# Editing a minibinder against tubulin-specific chaperone A

The target is tubulin-specific chaperone A from Aculeata.

Target sequence: MLTQIININVVIVHFVFETGVVKRLAKEKVTYEKEAAQQREKVQKLKEQDKDGYDIKKQEEVLQESLMMVPDCERRLVKAFEELKNILETEQDLKEVEDYIEAQKVLQEAEAQLPKEGEMLQMC

Starting binder sequence: PFPVLLVTFVAALVEVIRLARRRAREDLAELGPRGPRPRRRVVRAILGDLRPTLRYIPRAFRRRLAALAQ

The predicted pose of the binder on its target:
Amino acid sequence: MLTQIININVVIVHFVFETGVVKRLAKEKVTYEKEAAQQREKVQKLKEQDKDGYDIKKQEEVLQESLMMVPDCERRLVKAFEELKNILETEQDLKEVEDYIEAQKVLQEAEAQLPKEGEMLQMC
Amino acid sequence: PFPVLLVTFVAALVEVIRLARRRAREDLAELGPRGPRPRRRVVRAILGDLRPTLRYIPRAFRRRLAALAQ
Repeated sequence: MLTQIININVVIVHFVFETGVVKRLAKEKVTYEKEAAQQREKVQKLKEQDKDGYDIKKQEEVLQESLMMVPDCERRLVKAFEELKNILETEQDLKEVEDYIEAQKVLQEAEAQLPKEGEMLQMC
Repeated sequence: PFPVLLVTFVAALVEVIRLARRRAREDLAELGPRGPRPRRRVVRAILGDLRPTLRYIPRAFRRRLAALAQ
């Protein structure tokens, strides 16, 4: 009885944690994509205004950093998505728990942020 | 019944810390020999992942304590 109560709570904490991770990564990916698009427009305007080449190179470095965050977020999101999905498939006895239902909803919403076709195939 | 709830609360906190440390270790292993900025971002992300779960645990504990206090 006591050991079972502790184990159930540890499992719930596990998928609540992973749900938060999935939700955060999906949101961060969208944010990085928007920041990269905005930075690309900024760099293009500086080139059209014939600004100093040093300033343009500096802004291009910032853009490159933003662009690198997107695939990094995607890789981490895939990992967290699969882990959460596996936990929910294993723990179907808990499907009446409110936190379980929230996790399923978050997985569904996060699926749109997973890598597109071709990108998943290059995981190795 | 009160010691059981305390042990459950401590076990939940330990599990959250273990999960965060494992994820941090995995994320840092994927970073190249770049500057400290990627490590700061990893640390910030771990703290952001902890915050929602740390808010959950006290609420769940209070809910169970109220049920026992009948």

Every structure and binding effect described here is computed, and none is measured.

Round 1. Do the binder edits A11V and Y56W help or harm binding? Prediction: They help. On the first helix, V11 rests against target I6, which alanine only grazed. On the second, W56 keeps the tyrosine's contacts with target I12 and V16 and its hydrogen bond to target D99. Both edits add nonpolar surface beside nonpolar partners, so either could be responsible. The pair becomes the current lead.

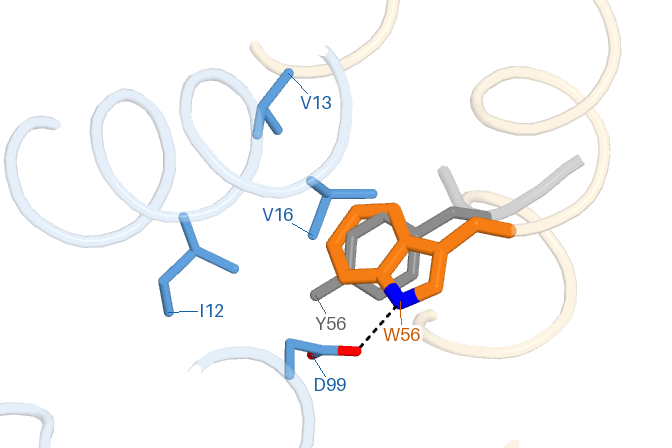
Y56W beside target I12, V13, V16 and D99, with the old side chain in gray, the new one in orange and target residues in blue. Each close-up shows one of several predicted models, with close polar atoms joined by dashes; a bond that most other predictions lack is treated as absent in the text.

Round 2. Is the interaction likely to be reinforced by R22N? Prediction: No, it is likely left about as is. Binder R22, on the first helix, forms salt bridges with target E18 and E83, while asparagine finds no lasting partner. Those bridges seem dispensable, perhaps because binder R23 reaches the same two glutamates. The current lead keeps R22.

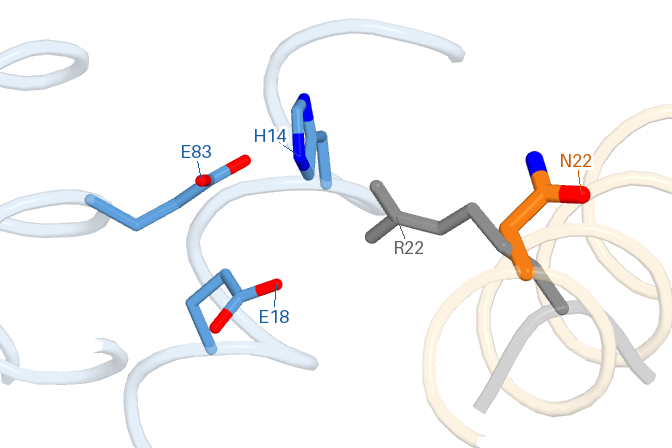
R22N with target H14, E18 and E83.

Round 3. What does V16S do to affinity for the target? Prediction: It raises it. Valine at this first-helix position only brushes target V13, and serine brushes target V13 and F17, which hardly explains the gain. A smaller side chain may let the helix settle differently: binder T8 picks up target I5 and I6, and binder R23 reaches target F17, though some packing is lost elsewhere. S16 joins the current lead.

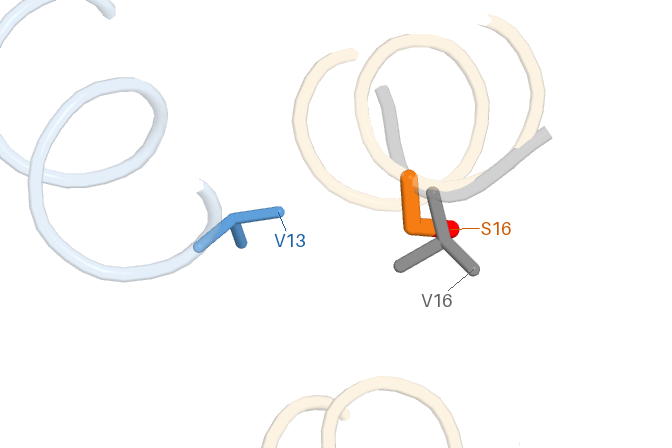
V16S next to target V13.

Round 4. With F9M, R23I and L31G together, does binding drop? Prediction: Yes, it drops sharply. All three lie on the first helix. I23 still touches target F17 but cannot make arginine's salt bridges to target E18 and E83. M9 grazes target N9 as phenylalanine did, and G31 adds a backbone hydrogen bond to target R76. The lost bridges are a plausible cause, though glycine could also loosen the helix. None is kept.

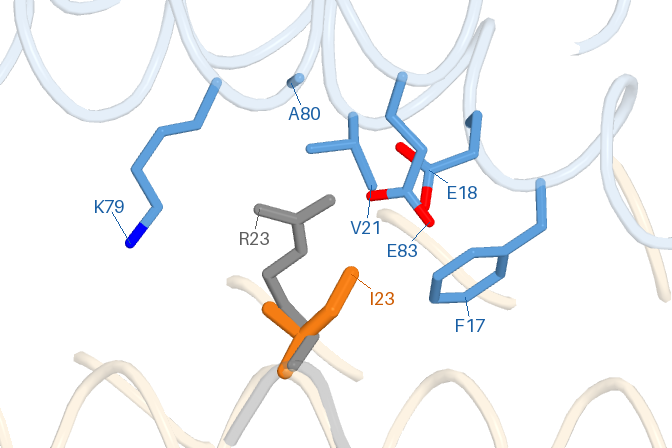
R23I among target F17, E18, V21, K79, A80 and E83.

Round 5. Does pairing E15W with D27W help or harm binding? Prediction: It harms it badly. In the current lead's first helix, E15 lies against target V10 and V13, and D27 against target R76. With two tryptophans, the binder has no reliable modelled placement, so there are no new contacts to read. Added bulk or lost negative charge could be at fault, and the pair is discarded.

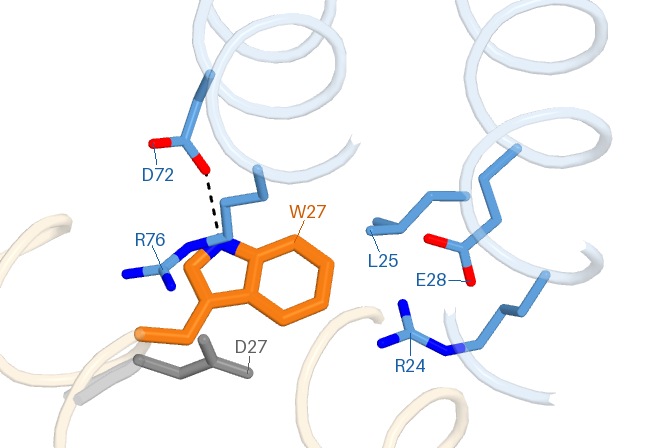
D27W with target R24, L25, E28, D72 and R76.

Round 6. Is A20I likely to strengthen the interaction? Prediction: No, it is likely to undermine it severely. Both alanine and isoleucine at this first-helix position touch target F17. However, binder T8 loses target I5 and I6, and binder T53 loses target V16. The branched side chain may be too large for the space, nudging the helices out of place. A20 stays.

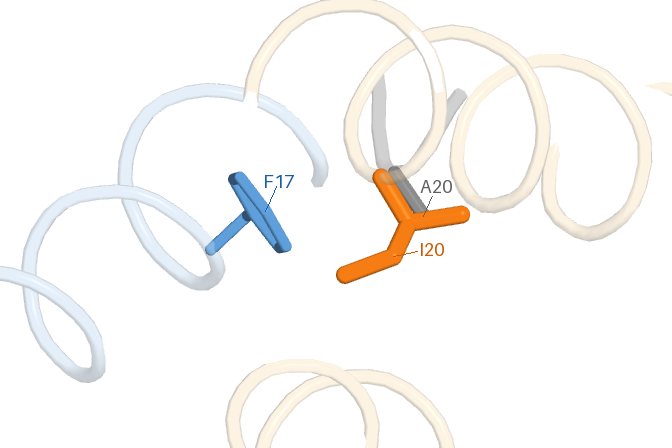
A20I against target F17.

Round 7. What do E15D and L50M do to affinity? Prediction: They reduce it greatly. Aspartate is one carbon shorter than glutamate and only skims target V10 and V13, where binder E15 sat snugly. On the second helix, M50 has the same faint contact with target F17 as leucine. This points to lost reach at position 15, although the edits are not tested separately. Both are dropped.

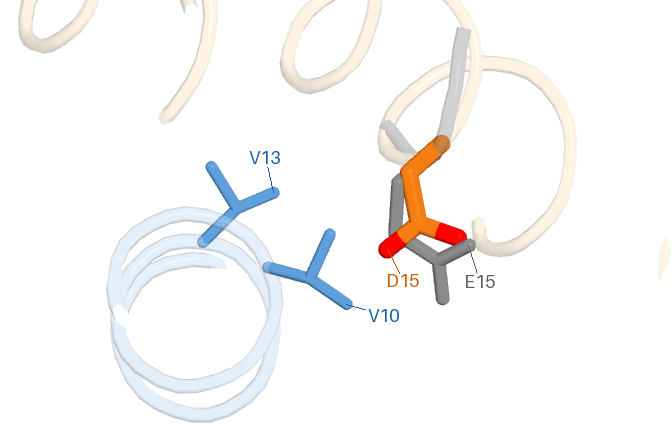
E15D beside target V10 and V13.

Round 8. Does binding fall in the L19M variant? Prediction: Yes, it falls steeply. Methionine meets the same target residues as leucine, V13, H14 and F17, while its first-helix neighbor E15 loses target V13 and binder T8 shifts from target I5 and I6 to N9. These changes do not readily explain so large a loss. Leucine's branched shape may fit better than a flexible chain, and L19 remains.

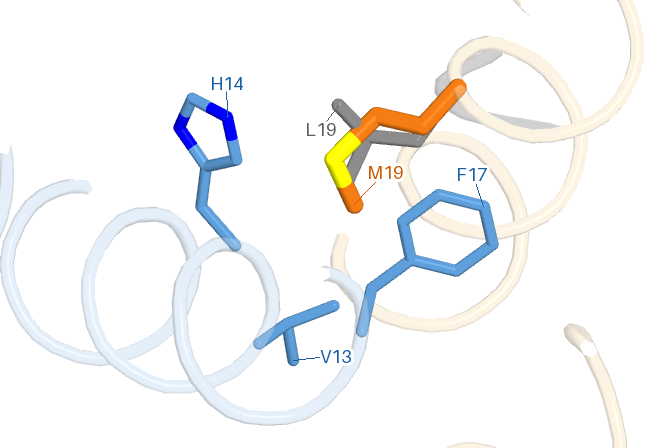
L19M with target V13, H14 and F17.

Round 9. Does E26K help or harm binding? Prediction: It harms it. Binder E26, on the first helix, makes only glancing contact with target K79. Lysine forms a salt bridge with target E83, and binder R34 gains one with target D72, so the new contacts do not account for the decline. Positive charge near target K79 may cost more than the bridges return. The current lead keeps E26.

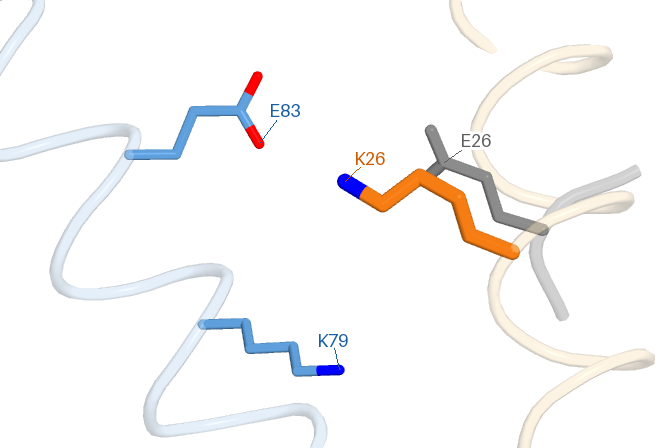
E26K with target K79 and E83.

Round 10. Is the interaction likely to be reinforced by D49V? Prediction: No, it is likely to be much weakened. From the second helix, D49 nestles against target F17, V21 and R24 and forms a salt bridge with that arginine. Valine keeps these neighbors and adds target G20, but cannot pair with a charge. Extra nonpolar contact appears to be a poor substitute for the bridge, and D49 stays.

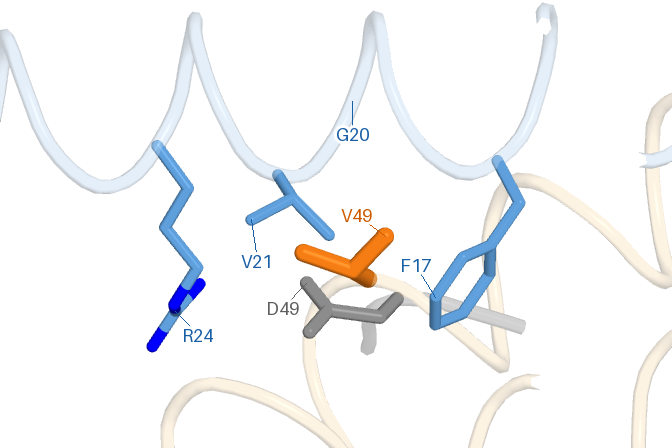
D49V among target F17, G20, V21 and R24.

Round 11. What happens to affinity with R22K, R23F and E30R? Prediction: It is greatly reduced. In the current lead's first helix, R22 and R23 pair with target E18 and E83, and E30 pairs with target R75 and K79. The variant yields no trustworthy arrangement on the target. Removing the charge at 23 and reversing it at 30 could both spoil the electrostatic match. All three edits are set aside.

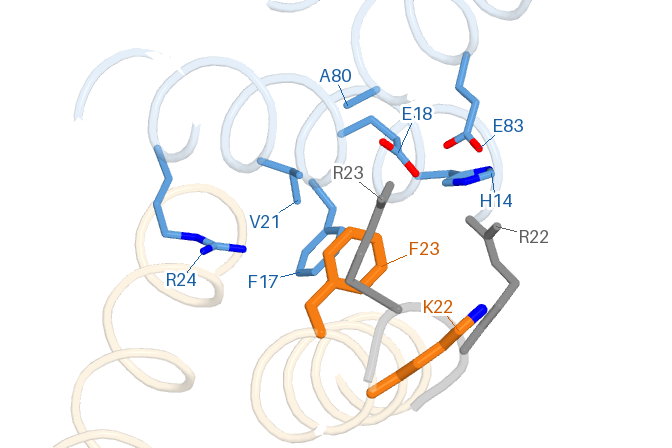
R23F and R22K with target H14, F17, E18, V21, R24, A80 and E83.

Round 12. Taking V11A, A12W and V14R together, does binding drop? Prediction: No, it climbs. On the first helix, A12 hardly reached target N9 and V13, whereas W12 lies against both and hydrogen-bonds to the N9 backbone. Position 11 returns to alanine, loosening its contact with target I6, and position 14 has no stable target partner before or after. Tryptophan filling spare room is the likeliest explanation, though it is not isolated. All three enter the current lead.

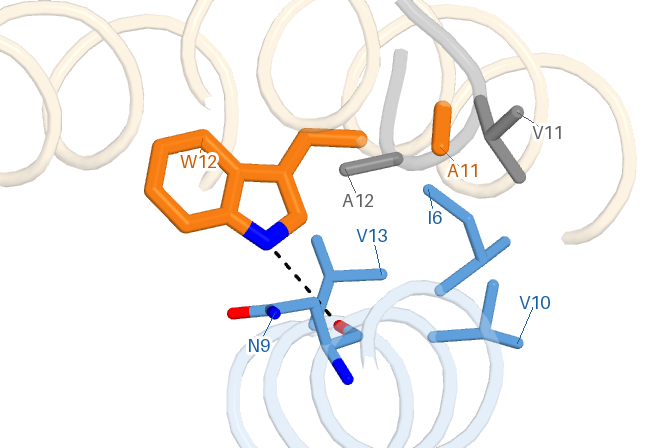
A12W and V11A beside target I6, N9, V10 and V13.

Round 13. Do A20K and R63H help or harm binding? Prediction: They harm it severely. Binder A20 sits against target F17, and R63, on the second helix, forms a salt bridge with target D99. The edited binder cannot be placed with confidence. Lysine may crowd position 20, as isoleucine seemed to, while the shorter, mostly neutral histidine is a poor stand-in for arginine. Neither is kept.

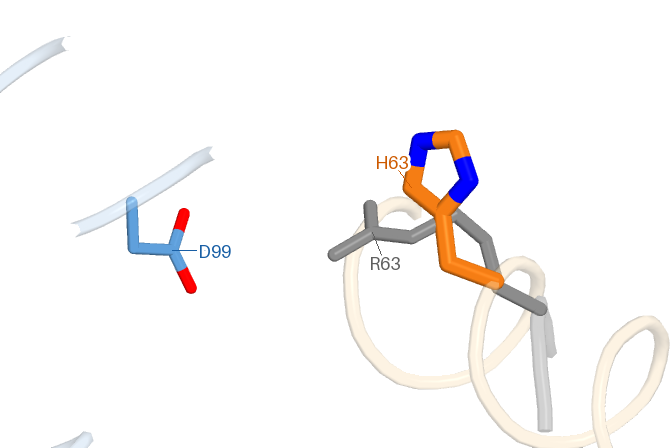
R63H near target D99.

Round 14. Are L19E and A20V likely to strengthen the interaction? Prediction: No, they are likely to undermine it heavily. Binder E19 keeps leucine's contacts with target H14 and F17 and adds a hydrogen bond to H14, but brings a negative charge close to target E18. V20 touches target F17 as alanine did. Repulsion, crowding or both could outweigh the new bond, and the current lead is unchanged.

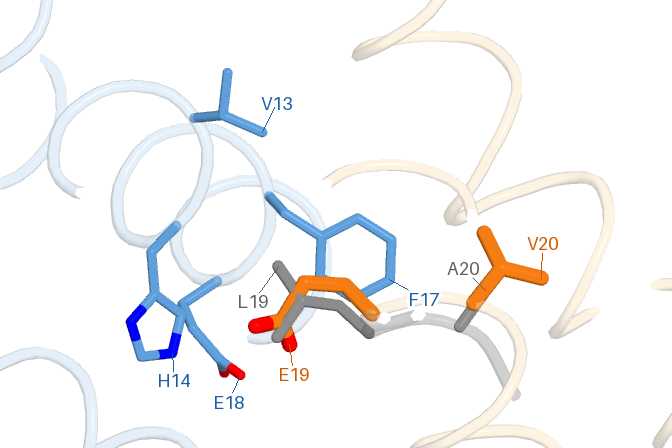
L19E and A20V with target V13, H14, F17 and E18.

Round 15. What do R23M and E30H do to affinity? Prediction: They reduce it. Binder M23 trades salt bridges with target E18 and E83 for nonpolar contact with target F17 and V21. Binder H30 leans on target R75 but loses glutamate's bridges to R75 and K79. These charged patches seem to prefer opposite charges over packing alone, though the loss cannot be assigned to either edit. R23 and E30 remain.

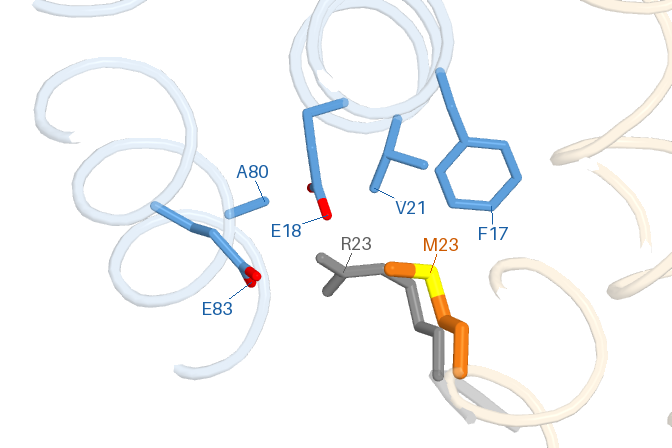
R23M among target F17, E18, V21, A80 and E83.

Round 16. Does binding fall with G35R and P38A? Prediction: No, it rises. G35, in the loop between the binder's helices, has no steady partner, but arginine stretches along target M68 and forms a salt bridge with target D72. Position 38 stays clear of the target, though replacing proline may alter the start of the second helix, where A45 gains target R24 and T53 gains target V16 and F17. Either edit could contribute, and both join the current lead.

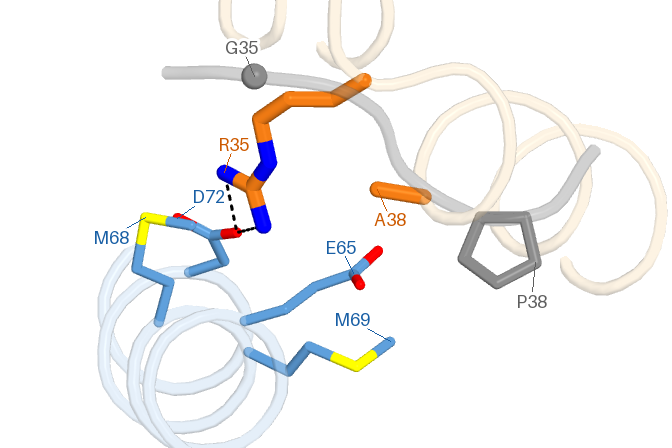
G35R and P38A with target E65, M68, M69 and D72, the old binder overlaid on the new pose.

Round 17. Does D27K help or harm binding? Prediction: It harms it greatly. Binder D27 rests against target R76, whereas lysine puts a positive charge near both target R24 and R76. Binder R35 also loses target M68 and D72, and binder R41 loses its bridge to target E35. Repulsion probably disturbs this whole end of the interface. D27 stays.

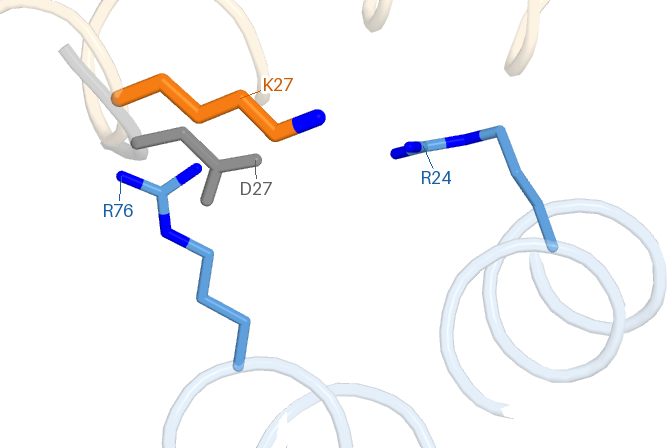
D27K with target R24 and R76.

Round 18. Is the interaction likely to be reinforced by A45G? Prediction: No, it is likely undermined. Alanine's methyl group on the second helix presses against target R24. Glycine replaces that with a backbone hydrogen bond, and binder E30 loses its bridges to target R75 and R76. Less packing and a floppier helix may explain the decline. The current lead keeps A45.

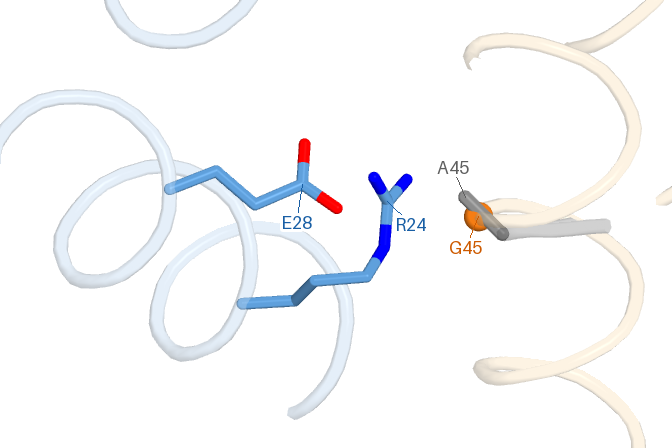
A45G beside target R24 and E28.

Round 19. What does T8D do to affinity? Prediction: It leaves it roughly alone. Threonine, early in the first helix, touches target N9, while aspartate has no consistent partner. Binder R64 loses its hydrogen bond to that asparagine, but binder W56 comes into contact with it, perhaps compensating. The edit is not adopted.

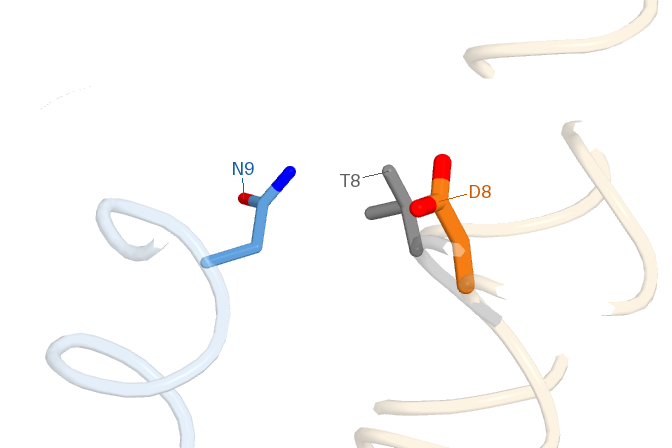
T8D next to target N9.

The best design overall is the lead from round 16, predicted to bind far better than the starting binder, with a confidently modelled interface. It carries A12W, V14R, V16S, G35R, P38A and Y56W, with position 11 back at alanine.

Final binder sequence: PFPVLLVTFVAWLRESIRLARRRAREDLAELGPRRPRARRRVVRAILGDLRPTLRWIPRAFRRRLAALAQ

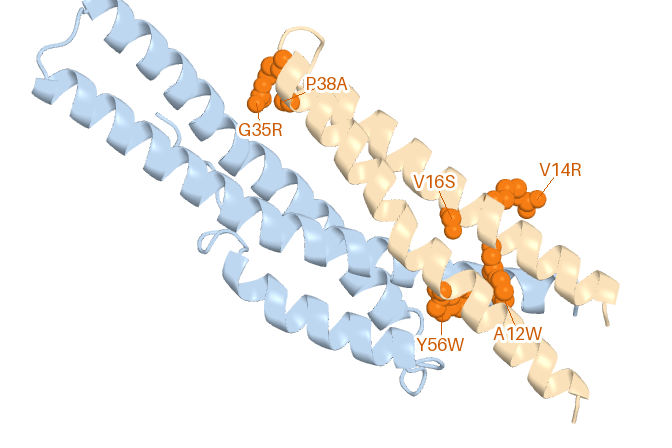
The final complex, with the target in pale blue, the binder in pale orange and side chains that differ from the start as orange spheres.

So what does this target want? Along the target helix running from N9 to F17, the predictions favor close shape matching. Binder W12 and W56 supply large rings that also offer hydrogen bonds, though each arrived alongside other edits. Around target V10, V13 and F17, the favored residues are a glutamate long enough to reach from binder position 15, serine at 16, leucine at 19 and alanine at 20.

Elsewhere, the predictions favor complementary charges: binder R23 facing target E18 and E83, D27 and E30 near target R75 and R76, and R35 reaching target D72. Target R24 is best served by binder D49, with A45 alongside. Binder positions 8 and 22 each tolerate the one substitution tested alone.

The predictions argue against enlarging binder position 20, replacing L19, putting lysine at 26 or 27, putting glycine at 45, and trading the salt bridges at 23, 30 or 49 for packing. A new hydrogen bond or salt bridge does not by itself ensure better predicted binding.